# Fitting a minibinder to the helical face of YyaC

A methionine on a helix of YyaC, a spore protease from Paenibacillus, offers a flexible, nonpolar surface to the phenylalanines of a 66-residue minibinder. All structures and outcomes here are predicted by a model, and none has been measured.

Target: MDLISEIKNKVQNIPAEQITFFCIGTDRSTGDSFGPLIGSALYKLGYNVIGRMDDLVHAMNLDERIKEIPEGRKVIAIDSCLGRADSIGDIRFRSGPCRPGAGVGKQLTPIGDYHLIGIVNAGGFMEYFVLQNTPLHRVMNMAKSAVDAICNAVLIPAIAEVATTNQINAGSLKRSELEEMI

Starting binder: NWWERLSSEERRRRRRRAAKSLLKFFEAFDKFKALNDKDLTPEEKRELRQDFADLVLDDDDEDLLQ

Backbone model:
Amino acid sequence: MDLISEIKNKVQNIPAEQITFFCIGTDRSTGDSFGPLIGSALYKLGYNVIGRMDDLVHAMNLDERIKEIPEGRKVIAIDSCLGRADSIGDIRFRSGPCRPGAGVGKQLTPIGDYHLIGIVNAGGFMEYFVLQNTPLHRVMNMAKSAVDAICNAVLIPAIAEVATTNQINAGSLKRSELEEMI
Amino acid sequence: NWWERLSSEERRRRRRRAAKSLLKFFEAFDKFKALNDKDLTPEEKRELRQDFADLVLDDDDEDLLQ
């Protein structure tokens, strides 16, 4: 099942204005920037977002940032992880919370009614080095795929109407078509 | 629903803003999708990630008023 279908199956009946995307990570390493990069893009597109490249959500401020979520919202947590080598590049959408920073020995609050996780590199050994050396183009391609999937599965009406002639995915809308609409 | 209650002109204005935002999003990702980052230092990669975020959010007040 593709990522768009995974998201739609769980949240398509929830209006976009009732969803908060909670994007976790830092800009200290390429691997940990997956969440913040997605957050900046979704924020520009008009989604409700906590966690962006210029307004990070990380282990040290997690509990304070959770309090910013308006009451009654459904929360989609977005984070990255290290995993098996054959899973590198995978993006998965699951029901239930994620546990940010579980590998650092702190008891951090689980967050999210759902989570989207990107497996950015192999785990197991020298994880700080691995996160720093994660290819930037991989994280950027993964972030774009996640944003494309969210746009197709969690519809803002203005975006949905822009996309009526083309699918929102990698390369489905051309620059010239968008400029014609402007 | 709230979208259907908007005037045709208001819906057109919001579609134009959405199209501008999508254009910025595609331009930002396309710039970095083709990047050869094999020889970049961690700090150079960090600067590029910050440049991406700035590019995506680079909206003048003119777009917000329209």

That methionine, target M140, meets binder F29, F32 and F52. To one side, a binder loop hydrogen-bonds to target L136 and H137; to the other, the binder's N-terminal tryptophans rest on target P157. Edited residues always belong to the binder, and each variant is made from the current lead, initially this design.

## R15->W + D37->L + R46->N + Q50->W

R15 and R46 form salt bridges with target E161 and D27, respectively. D37 hydrogen-bonds to target L136 and H137, while Q50 grazes target D27 and M53. The modelled interface deteriorates sharply, leaving no reliable pose. Removing so much polar pairing is a plausible cause.

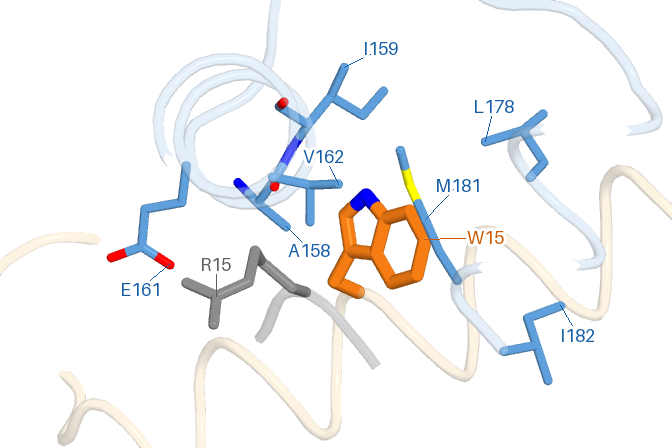
R15->W, with the old side chain gray, the new one orange, and target residues including E161 and M181 blue. The close-ups each come from a single predicted structure, whose polar contacts are dashed; only those that persist from model to model count as bonds in the text.

## R14->L + L35->N + D37->E + P42->V

L35 lies against target L136, beside D37's hydrogen bonds; R14 skims target A158, and P42 target Q132. This is a large predicted loss, and the binder cannot be placed with confidence. Losing the leucine's nonpolar cover may contribute.

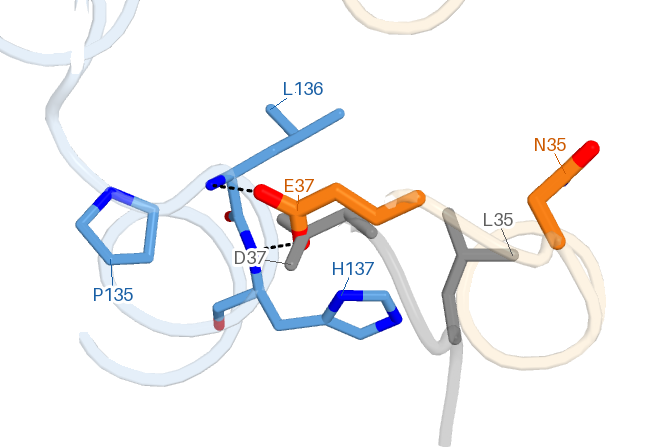
D37->E + L35->N beside target P135, L136 and H137.

## R15->H + K33->T + P42->V + R46->Y

The arginines pair with target E161 and D27, while K33 and P42 only brush target N141 and Q132. The combination is predicted to be harmful. H15 packs around target E161, T33 on target M140 and N141, V42 on target Q132, and Y46 on target D27. That packing apparently fails to repay the lost salt bridges.

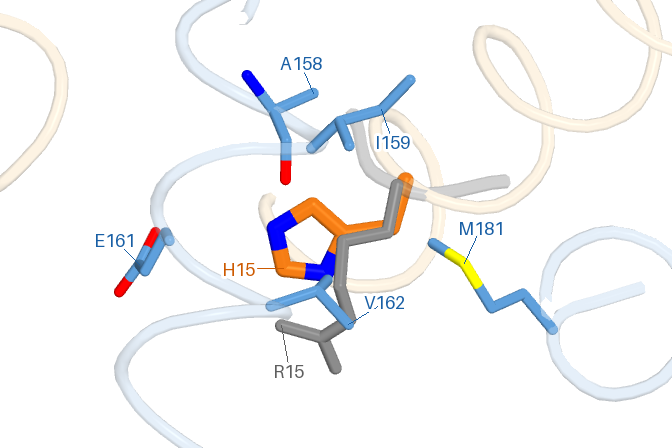
R15->H near target A158, E161 and V162.

## R15->K + D37->E + L48->H + R49->M

R15 pairs with target E161, and D37 and L48 meet target L136. R49 lies along target T30, S33, L37 and L136, hydrogen-bonding to T30 and the D27 backbone. The modelled interface improves, and all four edits enter the current lead.

K15 keeps the salt bridge, E37 keeps the loop's hydrogen bonds while reaching target P135, and H48 hardly touches the target. M49 rests on target T30, S33 and L136, perhaps filling this spot without the cost of burying a charge, though no edit is tested alone.

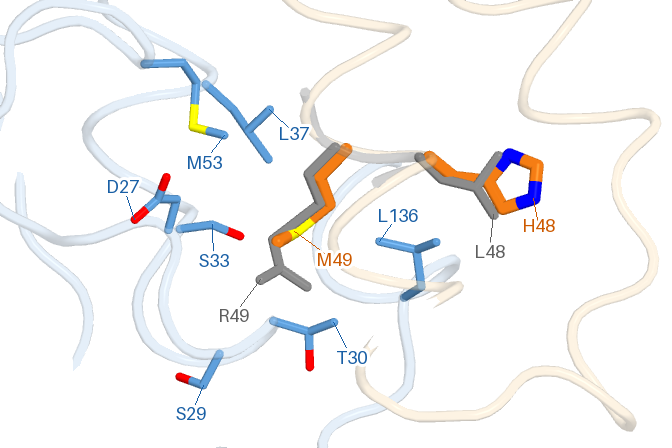
R49->M + L48->H near target T30, S33 and L136.

## R14->I + F32->L + L57->Y

F32 covers target L136, H137 and M140, L57 meets target S40, Y43 and D54, and R14 grazes target A158. A large predicted loss follows, with no dependable pose. Leucine may underfill the phenylalanine's place, or tyrosine may crowd its neighbours.

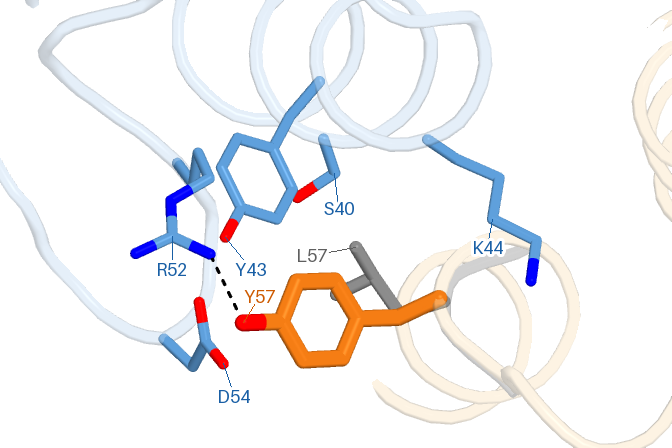
L57->Y beside target S40, Y43 and D54.

## K15->Y + M49->E + E62->M

K15 pairs with target E161, M49 sits against target T30, S33 and L136, and E62 has no lasting partner. These edits are predicted to be very harmful, and no convincing pose emerges. Likely costs are the missing salt bridge and a carboxylate placed near target L136 and D27.

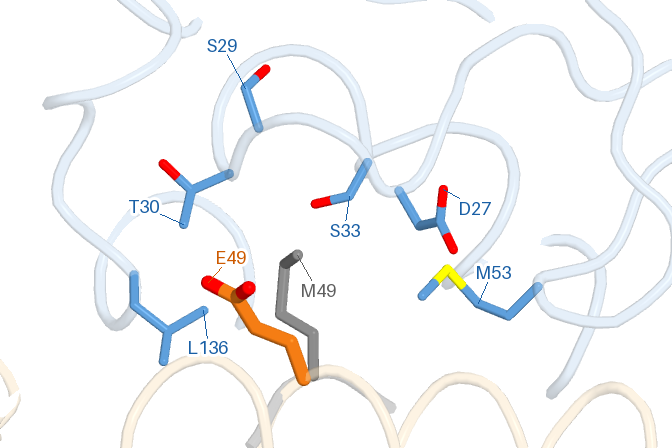
M49->E, overlaid on the earlier design's pose, near target D27, T30 and L136.

## R14->K + F32->N + D58->A

F32 spans target L136, H137 and M140, D58's backbone bonds to target K44, and R14 skims target A158. The modelled interface deteriorates badly. K14 and A58 preserve their predecessors' contacts, whereas N32 packs only on target M140, its backbone bonding to target H137. Lost aromatic coverage seems the likeliest explanation.

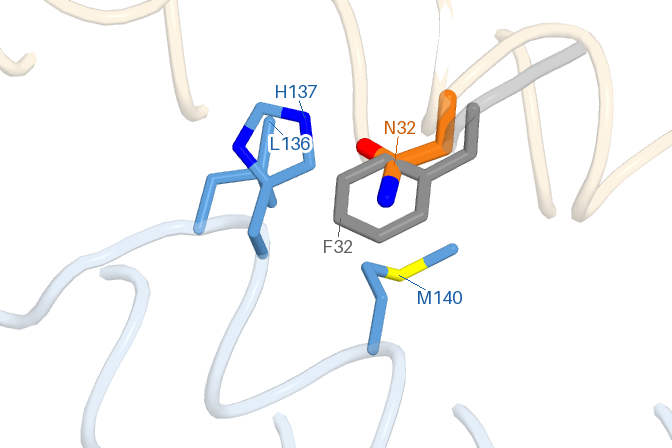
F32->N against target L136, H137 and M140.

## A19->K + E27->R + P42->K

A19 touches target M181, while E27 and P42 just reach target R175 and Q132. The set is predicted to be harmless but brings no gain, so the current lead stays. K19 stretches along target V162, L178, M181 and I182 and hydrogen-bonds to the target backbone. Binder R16 and K20 meanwhile leave target I182, possibly cancelling the benefit.

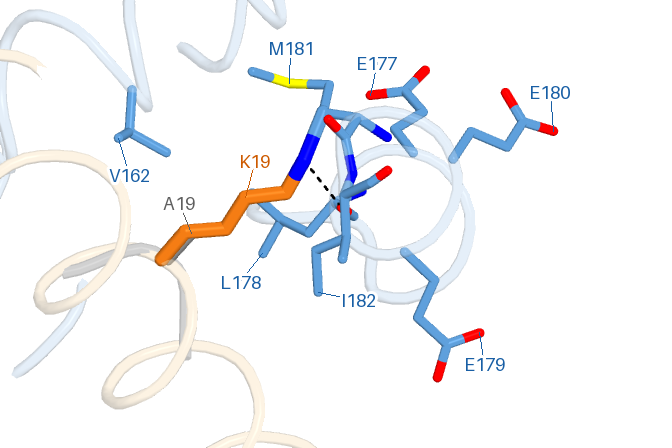
A19->K among target V162, L178, M181 and I182.

## R14->K + L22->A + K33->M + E37->Q

L22 nestles among target L45, I159, V162 and L178, and E37 bonds to target L136 and H137. R14 and K33 brush target A158 and H137. The predicted loss is large. Although M33 packs against target H137, A22 reaches only target L178, and Q37 keeps only its hydrogen bond to the H137 backbone. An emptied hydrophobic pocket and a loosened loop could both matter.

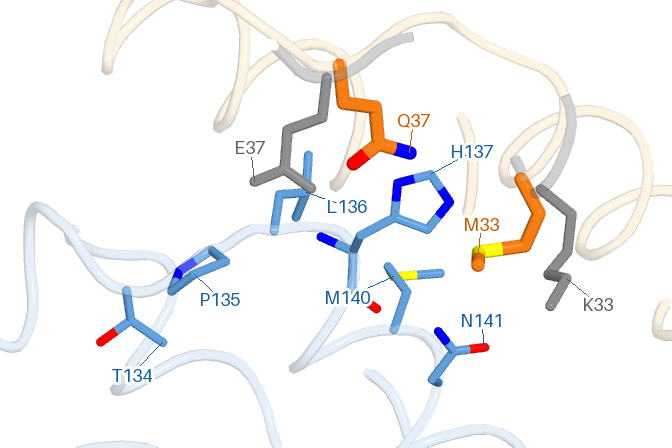
E37->Q + K33->M near target P135, L136 and H137.

## R16->V + F29->Y + K45->P + M49->L

R16 rests on target M181 and I182, and F29 on target M140, N141 and K144. K45 and M49 share target T30 and L136. The modelled interface deteriorates severely, with no trustworthy placement. Proline may distort the binder's second helix, and tyrosine's hydroxyl may be awkward to bury.

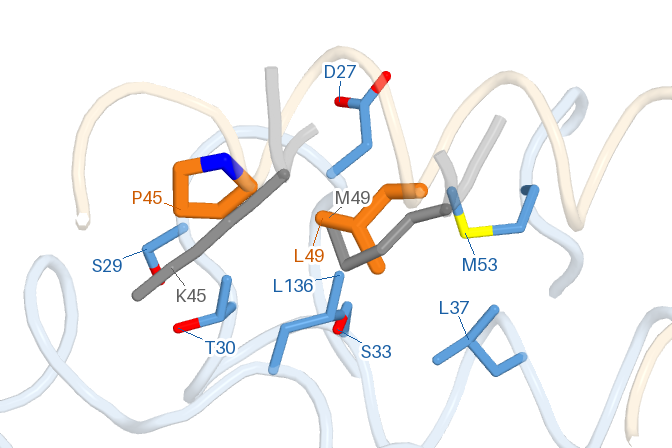
M49->L + K45->P near target T30, S33 and L136.

## D30->N + K33->A + E62->H

D30 forms a salt bridge with target R175, K33 grazes target H137, and E62 has no steady contact. The result is a predicted gain, and this variant becomes the current lead. N30 hydrogen-bonds to target K144, A33 settles on target H137, and H62 remains free. Alanine, small and helix-favoring, may let the helices sit more snugly, but its share cannot be separated.

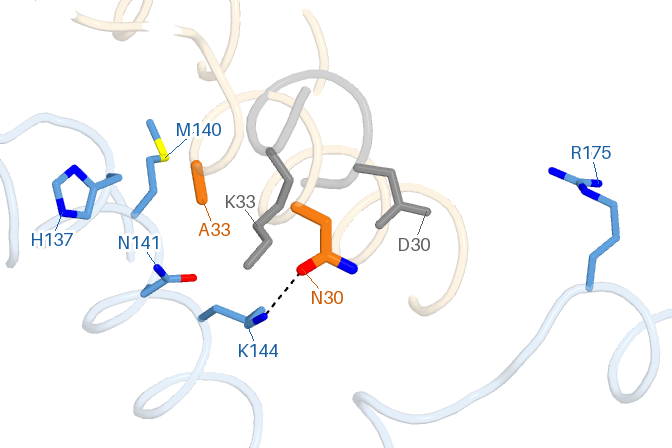
K33->A + D30->N near target H137, K144 and R175.

## R16->K + A33->V + P42->V + D59->T

R16, A33 and P42 touch target I182, H137 and Q132, respectively, and D59 pairs with target K44. Together the edits are predicted to be harmful. K16 and V42 keep the same partners, but V33 moves onto target M140 and N141, and T59 scarcely reaches target K44. The lost salt bridge and a branched side chain within the helix are both suspects.

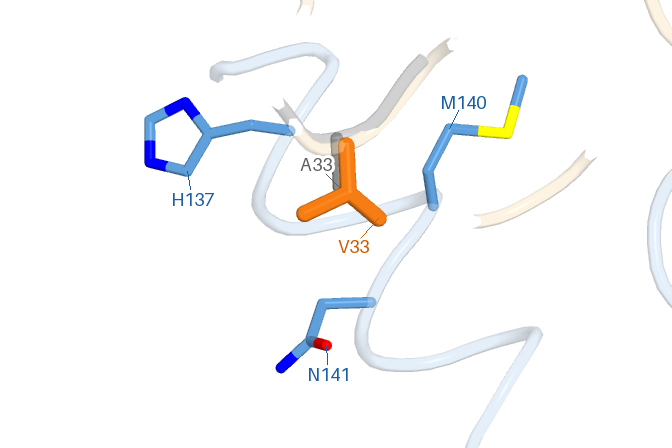
A33->V beside target H137, M140 and N141.

## L22->F + R46->E + A53->F + V56->L

L22 contacts target L45, V162 and A170, and R46 hydrogen-bonds to target R28 and Q132. A53 meets target M53, and V56 target S40 and A41. Here the modelled interface deteriorates greatly. The pose shifts: F22 reaches target C151 and I156, F53 moves to target L37, L56 keeps its partners, and E46 disengages. Added bulk probably pushes the helices out of register.

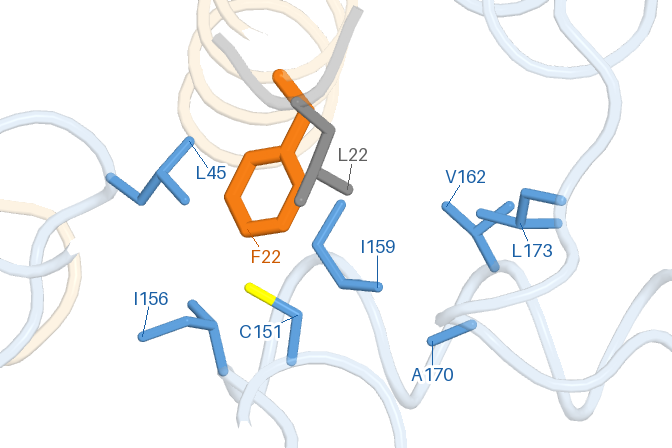
L22->F among target L45, C151, I156 and I159.

## W3->Y + F32->M + F52->L + L57->G

W3 covers target P157, A158 and E161. Both phenylalanines touch target M140, with F52 also reaching target L37, and L57 meets target S40, K44 and D54. The variant suffers a large predicted loss. Y3 and M32 retain those contacts, but L52 loses target L37 and G57 makes only glancing contact. Thinner packing and glycine's flexibility plausibly weaken the second helix.

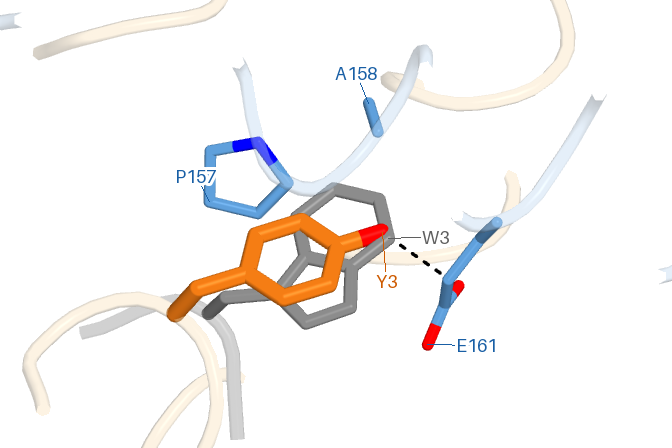
W3->Y against target P157, A158 and E161.

## W2->M + W3->R + A18->I + P42->N

Both tryptophans lie on target P157, A18 fits against target A158 and I159, and P42 touches target Q132. This set is predicted to be strongly harmful. M2 and R3 find no stable partner, I18 shifts toward target E161 and V162, and N42 stays on target Q132. Losing the rings against proline probably releases this end, and isoleucine may add crowding.

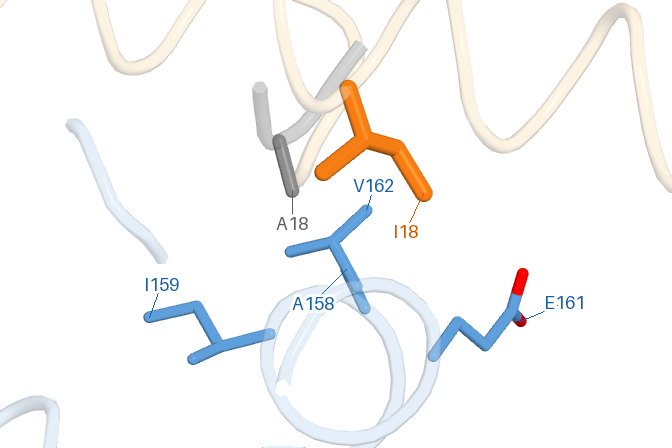
A18->I near target A158, I159, E161 and V162.

## R15->K + D30->N + K33->A + D37->E + L48->H + R49->M + E62->H

The best design carries these edits from the fourth and eleventh variants. Its interface is confidently modelled and represents a large predicted gain over the start.

Final binder: NWWERLSSEERRRRKRRAAKSLLKFFEAFNKFAALNEKDLTPEEKREHMQDFADLVLDDDDHDLLQ

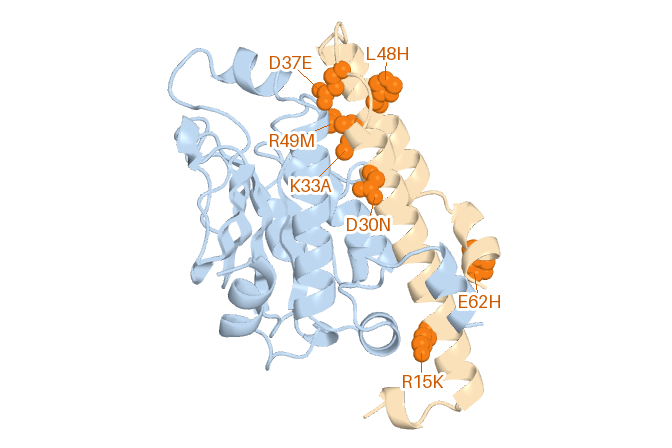
The final complex, with the target pale blue, the binder pale orange, and side chains changed from the start as orange spheres.

The predictions favor a hydrophobic core of well-matched sizes: binder F29, F32 and F52 around target M140, binder L22 and F25 on target L45, and binder F26 on target V147. Binder L57 extends the packing to target S40, and binder W2 and W3 cover target P157. Alanine appears to suit the close approaches at binder positions 18 and 33, and methionine position 49.

Around that core they favor specific polar partners: binder E37 for the backbone of target L136 and H137, binder N30 for target K144, binder D59 for target K44, binder K15 near target E161, and binder R46 by the target's D27–S29 loop.

They disfavor shrinking the core side chains, adding bulk at tight contacts, aromatics at binder position 15, an acid at 49, and proline or glycine within the second helix. Because every variant combines several edits, each of these preferences remains an inference.